# Side-chain replacements in a minibinder against a PadR domain protein

The target was the transcription regulator PadR N-terminal domain-containing protein from Caldisericum exile.

Target sequence: MGGIFDFCDKKKNFFVASVFGARQFITFYILHLVHEKPLYGEAISKKVTELLSNLWQPSPGFMYPILKRLESHGLIKGKWDYSEAHPRYIYEITEKGKAEYFKYKEVFETKLDELIQVLENVKKEVFNK

Starting binder sequence: SSLVDALLNRGEKYSKEEMKIIFEAVEKKYEELKKSGKLTEDLELFYETLKDNYKEYKKYGFSDEFEKWYIKGAKDFIYAN

Computed backbone of the complex, before any changes:
């Protein structure tokens, strides 16, 4: 029974990442966060963890490829902020990033509603709820 | 190695020499991934981030909070397949 139920392993967070396409969702959410104000990477990770109801904390190994790919596509830019004793790498949205954010914002709500409906269907069928 | 494993599992309060040992393990893993053909674009970007962070560490150190985050990243990279 161990292998057949590996998707129930909460420590792996396998189900959330597999079903919703967590990379795409988290990428959009990062753009939302940085659109609101410049943030450093650890703060972004904390906010993503809070969004996920503390069920999964994305590791640096998950977060940094996303952030760097956003940078390489010109959607965000980072710089070292030396205003404190220990510098921090701060990300801010670019004009290209703002355009992409608003482009997806209107469409993404429909996609979320569709996902929510699918999850509700699963809950009804498996648990009579 | 067992020393690197012990350092990574401690999770905090690293001396400059200990941080150097950890980053050397990151470099060693990077070279292993490159030689074995397992170095993906995501792993390349991740390595560049760790490398850039370590350069800033040598000059300015890390806050306690960022140190913990950096060590999580180093651990993720060193144990990557």
């Amino acid at each position: 029974m161990g292998g057949i139920f590996d998707f129930c392993d909460k420590k792996k967070n396998f189900f959330v990442a597999s079903v919703f396409g967590a990379r795409q969702f988290i990428t959009f959410y990062i753009l939302h966060l940085v659109h609101e104000k410049p943030l450093y990477g650890e703060a972004i990770s904390k906010k993503v963890t809070e969004l996920l109801s503390n069920l999964w904390q994305p590791s640096p190994g998950f977060m940094y490829p996303i952030l760097k790919r956003l940078e390489s596509h010109g959607l965000i830019k980072g710089k070292w902020d030396y205003s404190e004793a220990h510098p921090r790498y701060i990300y801010e949205i670019t004009e290209k990033g703002k355009a992409e954010y608003f482009k997806y914002k209107e469409v993404f709500e429909t996609k979320l509603d569709e996902l929510i409906q699918v999850l509700e269907n699963v809950k009804k069928e498996v648990f009579n709820k | 190695s067992s020393l690197v494993d012990a350092l990574l599992n401690r999770g905090e309060k690293y001396s400059k020499e200990e941080m150097k040992i950890i980053f050397e393990a990151v470099e060693k893993k990077y070279e292993e991934l490159k030689k074995s053909g397992k170095l993906t674009e995501d792993l390349e970007l991740f390595y560049e981030t760790l490398k850039d962070n370590y350069k800033e560490y040598k000059k300015y150190g890390f806050s306690d909070e960022f140190e913990k985050w950096y060590i999580k990243g180093a651990k993720d990279f060193i144990y990557a397949n």

All structures and binding effects described here were predicted by computation, and none was measured.

## Mutant 1

Replacing E with D at binder position 56 and F with I at 62 was predicted to be detrimental to binding. E56 had rested against target W80 and hydrogen-bonded to target Y82, while F62 only grazed target H86. The mutant could not be placed reliably, but the shorter aspartate may have fallen short of Y82.

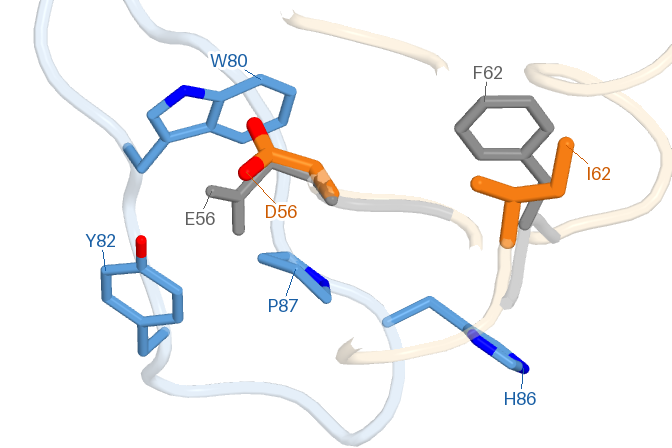
E to D at 56 and F to I at 62, overlaid on the parent pose, with old side chains gray, new ones orange and target W80, Y82, H86 and P87 blue. Throughout, dashed lines are the polar contacts of just the one model drawn; the text counts only contacts that most of the models share.

## Mutant 2

With F to W at position 46 and E to H at 65, modelled binding seemed weaker than for the parent sequence. No dependable complex emerged. Tryptophan may have crowded the site of F46 against target P60, G61 and Y64, and histidine probably forfeited the salt bridge from E65 to target K46.

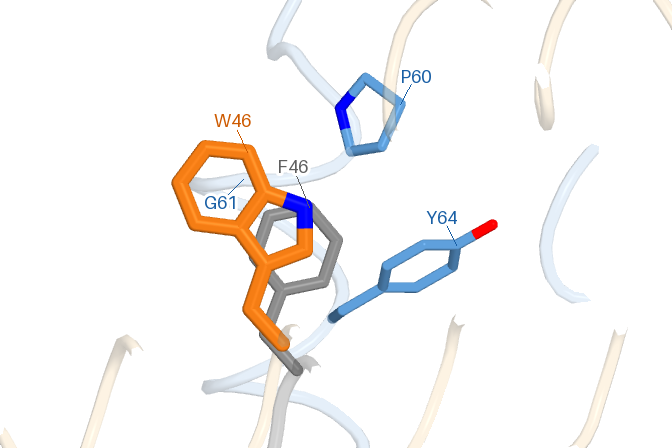
F to W at 46, beside target P60, G61 and Y64.

## Mutant 3

After Y to E at position 60 and E to F at 65, binding was expected to be poorer. Y60 had lain against target Y82 and P87, and E65 had paired with target K46. Losing either interaction could have mattered, although the new arrangement was uncertain.

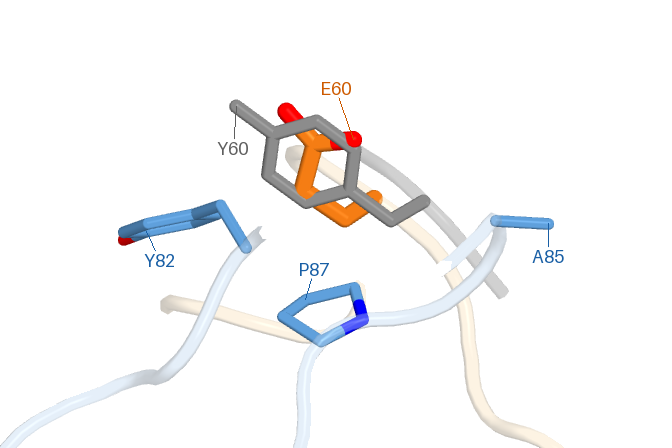
Y to E at 60, near target Y82, A85 and P87.

## Mutant 4

Under Y to V at position 60 and G to T at 61, predicted binding was roughly preserved, and the parent sequence was retained. V60 kept contact with target P87 but lost Y82. Possible compensation came from a backbone hydrogen bond between T61 and target H86 and a new hydrogen bond from binder N53 to target Y64.

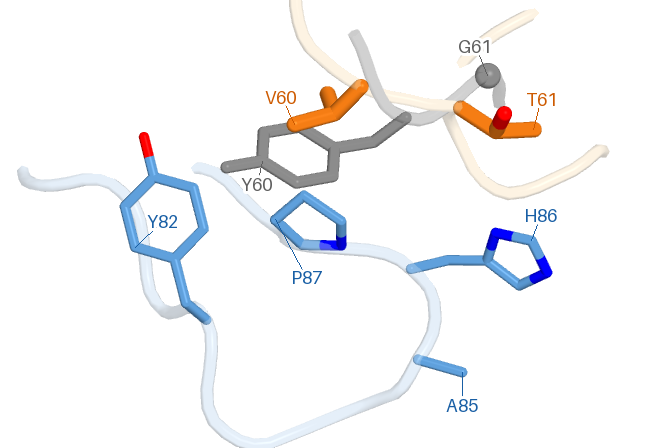
Y to V at 60 and G to T at 61, with target Y82, H86 and P87.

## Mutant 5

The computed effect of F to Y at position 46 and K to R at 72 was negative. Y46 and R72 gained hydrogen bonds to the target backbone at G61 and Q57, respectively. However, binder D76 lost its bonds to target S59 and G61, suggesting that the new polar groups displaced a more useful interaction.

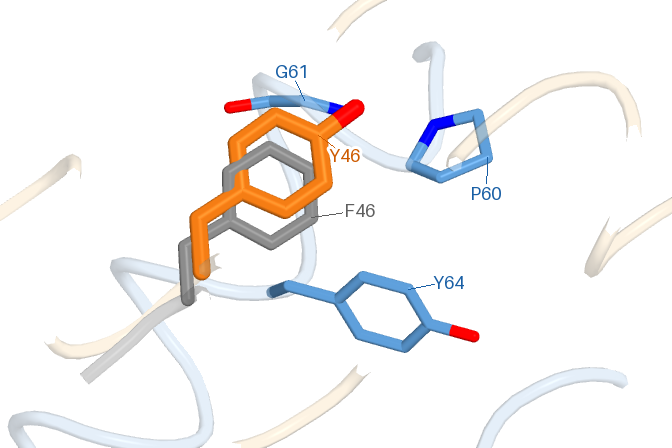
F to Y at 46, beside target P60, G61 and Y64.

## Mutant 6

Together, E to D at position 56, E to A at 65, G to S at 73 and D to K at 76 were predicted to be highly detrimental. No credible pose was found. D76 had hydrogen-bonded to target S59 and the G61 backbone, an acceptor role that lysine cannot fill, though the other replacements may also have contributed.

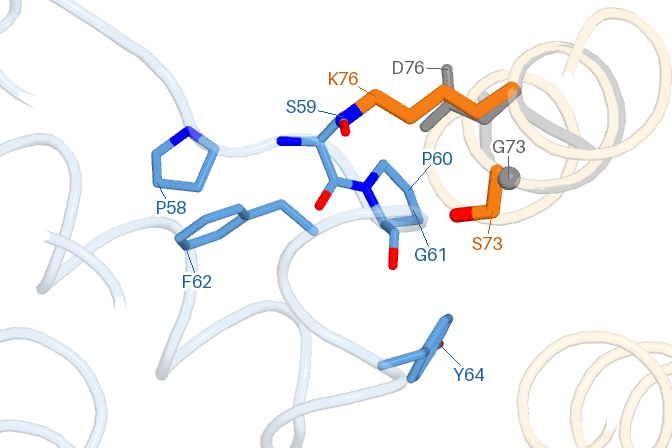
D to K at 76 and G to S at 73, overlaid on the parent pose near target S59, P60 and G61.

## Mutant 7

Predicted binding with E to R at position 41 and D to I at 42 seemed weaker than for the parent sequence. Both acids had formed salt bridges with target R69, and D42 also with target R23. The mutant's placement was unresolved, but a cation and a hydrocarbon plausibly suited this basic patch poorly.

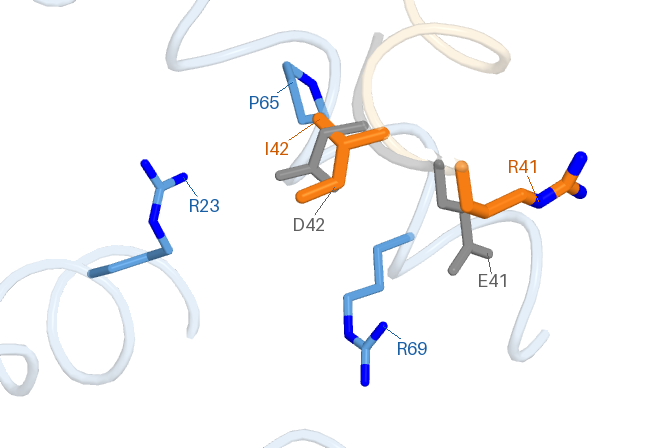
E to R at 41 and D to I at 42, with target R23, P65 and R69.

## Mutant 8

With N to H at position 53, F to L at 62, S to A at 63 and W to F at 69, binding was expected to be better, and all four were carried forward. H53 settled against target Y64 and W80, which asparagine had only brushed. F69 retained packing with target E42, S45, P60 and Y64, but lost M63 and the hydrogen bond to Y64. The added ring contact at 53 may have helped, although no replacement was isolated.

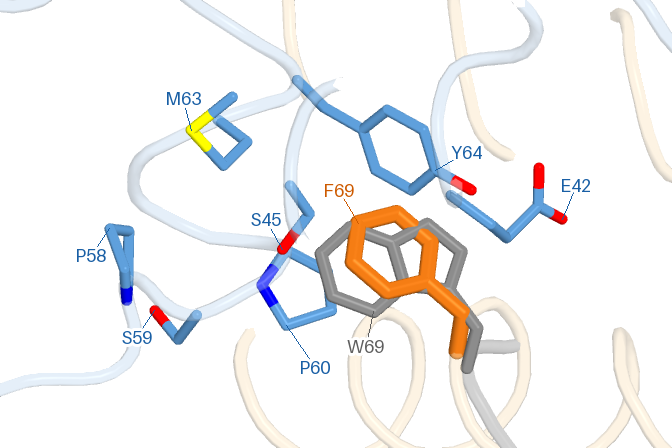
W to F at 69, among target E42, S45, P60, M63 and Y64.

## Mutant 9

Modelled binding was essentially preserved under E to D at position 48, Y to N at 57, Y to R at 60 and L to F at 62, and none was adopted. R60 lay against target Y82 and P87, its long chain apparently substituting for the ring. Position 57 exchanged target W80 for P87, while 48 and 62 remained peripheral.

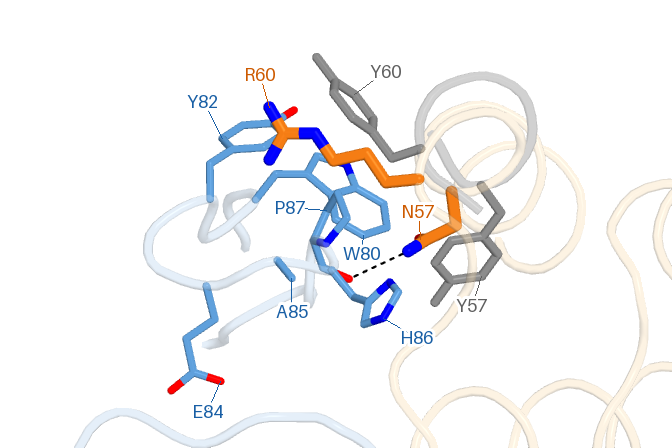
Y to R at 60 and Y to N at 57, near target W80, Y82 and P87.

## Mutant 10

The predicted effect of E to L at position 41 and F to H at 69 was strongly negative. E41 made only marginal contact with target R69 in this parent, whereas F69 nestled among target E42, S45, P60 and Y64. A smaller, polar ring may have filled that site badly, but no reliable structure supported this inference.

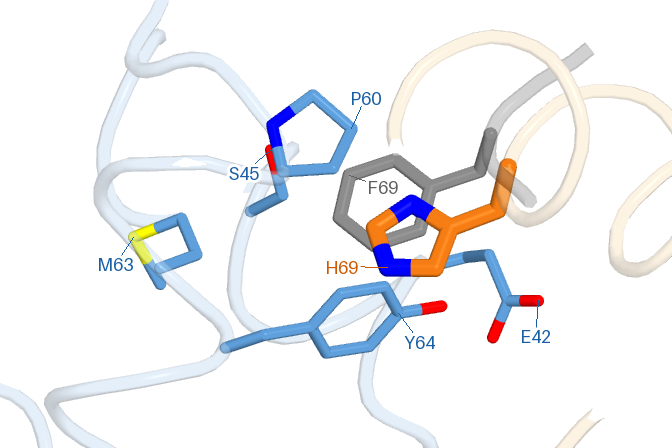
F to H at 69, overlaid on the parent pose with target E42, S45, P60 and Y64.

## Mutant 11

F to L at position 46 with Y to N at 60 was predicted to be beneficial, and both entered the parent sequence. L46 kept target G61 and Y64 but released P60, and N60 kept target H86 and P87 but released Y82. Binder E56 gained packing against target Y82 and P87, as did L62 against target W80, so the smaller side chains perhaps let neighbours approach more closely.

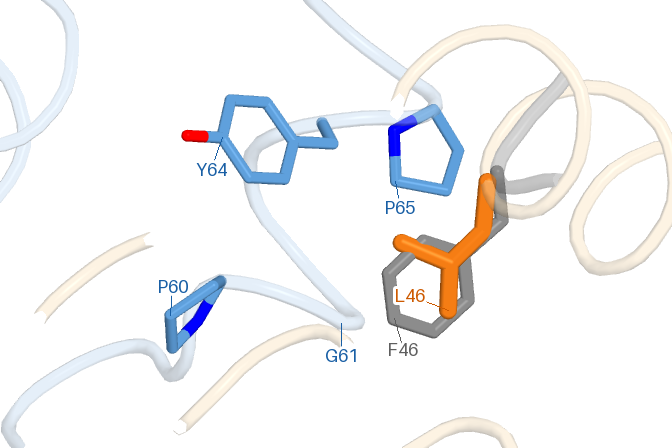
F to L at 46, beside target P60, G61, Y64 and P65.

## Mutant 12

Computed binding seemed far weaker after L to F at position 46, H to I at 53, E to W at 56 and L to H at 62. The pose was indeterminate. H53, E56 and L62 had all touched target W80, so packing around that ring was possibly disrupted, along with the glutamate's hydrogen bond to target Y82.

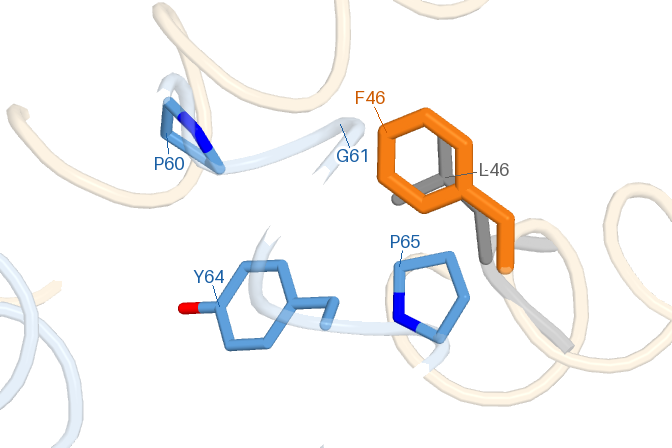
L to F at 46, overlaid on the parent pose beside target P60, G61, Y64 and P65.

## Mutant 13

Given E to D at position 48, H to M at 53, E to D at 65 and F to Y at 66, binding was expected to be much poorer. M53 still met target Y64 and W80, D65 bridged to target R88 while nearing the like-charged E42, and Y66 hydrogen-bonded to the target backbone at G41 and Y89. Binder F69 lost contact with target M63, but the contacts did not explain so large a decline.

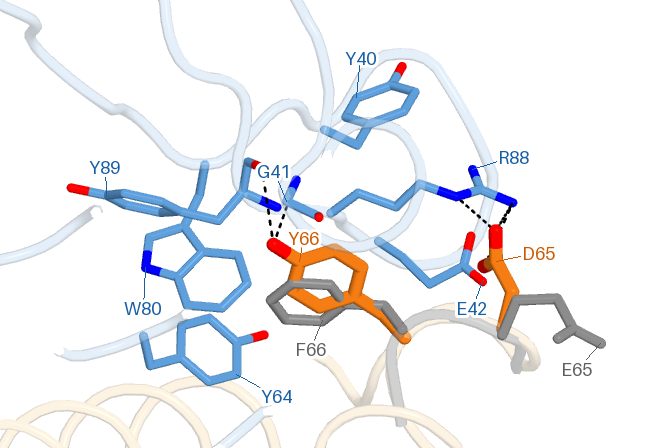
F to Y at 66 and E to D at 65, with target G41, E42, R88 and Y89.

## Mutant 14

Under E to D at position 41 and E to R at 48, predicted binding was largely preserved, and the parent sequence stood. D41 lost the salt bridge to target R69, suggesting that it was dispensable, while position 48 still only skimmed target K68.

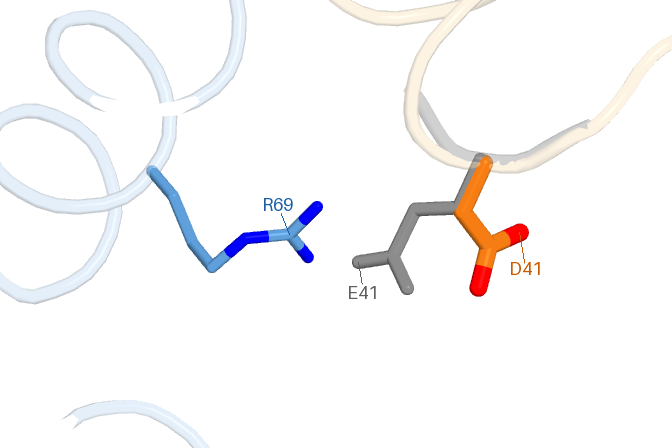
E to D at 41, near target R69.

## Mutant 15

The modelled effect of E to D at position 65 and D to E at 76 was positive, and both were kept. D65 turned a glancing contact with target R88 into a salt bridge, despite lying near target E42. E76 maintained the hydrogen bonds to target S59 and G61. The bridge may have helped, but its presence in mutant 13 showed that it did not ensure a gain.

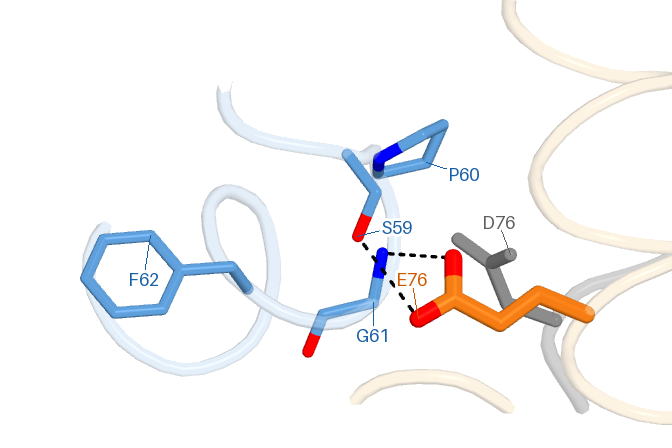
D to E at 76, beside target S59, P60, G61 and F62.

## Mutant 16

Combining E to F at position 56, N to Y at 60, F to M at 69 and K to E at 72 was predicted to be severely detrimental. F56 kept its packing but could not hydrogen-bond to target Y82, and M69 traded target S45 for G41. Backbone hydrogen bonds from binder positions 60 and 63 to target H86 and P87 also disappeared, possibly loosening the hold on that loop.

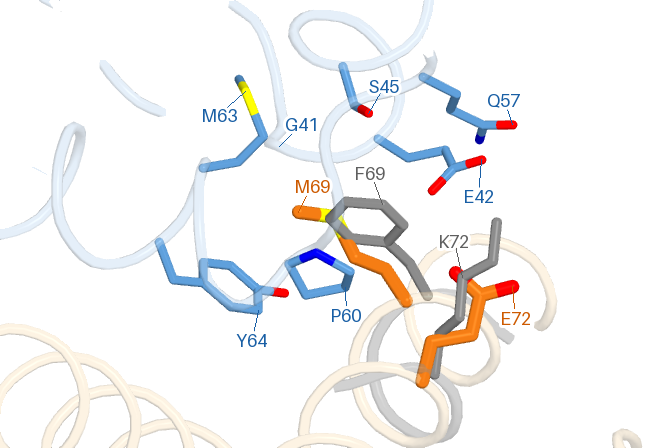
F to M at 69 and K to E at 72, with target G41, E42, S45, P60 and Y64.

## Mutant 17

With T to S at position 49, N to Y at 60, E to Q at 67 and E to D at 76, predicted binding seemed weaker than for the parent sequence. S49 still touched target Y64, D76 kept its hydrogen bonds, Y60 added target Y82, and Q67 made no lasting contact. The cost may have been indirect, since binder A63 lost its backbone bond to target P87 and F66 separated from target R88.

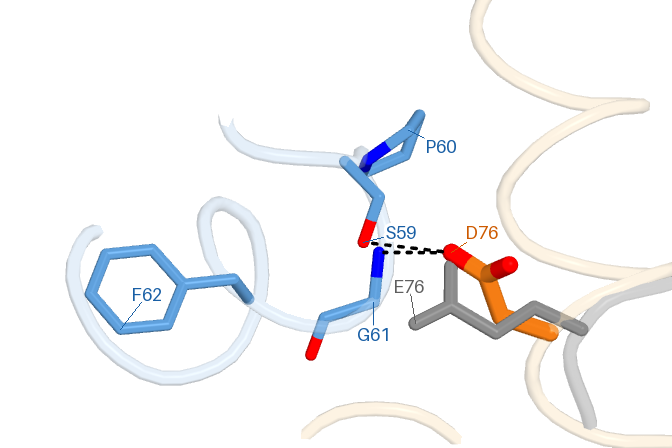
E to D at 76, beside target S59, P60, G61 and F62.

## Final design and target preferences

Mutant 15 was the best design, with far better predicted binding than the start. It combined the replacements of mutants 8, 11 and 15.

Final binder sequence: SSLVDALLNRGEKYSKEEMKIIFEAVEKKYEELKKSGKLTEDLELLYETLKDHYKEYKKNGLADDFEKFYIKGAKEFIYAN

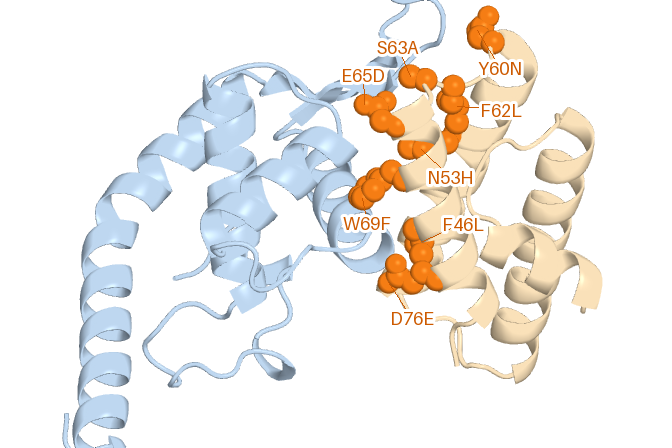
The final complex, with the target pale blue, the binder pale orange and side chains differing from the start as orange spheres.

Because replacements were always grouped, individual preferences remained inferences. The predictions favored packing around target Y64 and W80, supplied by leucine at binder positions 46 and 62, threonine at 49, histidine at 53 and phenylalanine at 66 and 69. Binder acids bordered this patch: D42 faced target R23 and R69, D52 faced K68, D65 faced R88, E56 bonded to Y82, and E76 bonded to S59 and G61. Compact N60 and A63 held target H86 and P87 through backbone hydrogen bonds.

The predictions disfavored combinations that placed aromatic rings at binder position 46, removed the acid at 42 or 76, replaced E56, or put histidine or methionine at 69. Extra hydrogen bonds from tyrosine at 46 or 66 also accompanied poorer predicted binding, so the favored approach was to refine side-chain fit while preserving the existing polar contacts.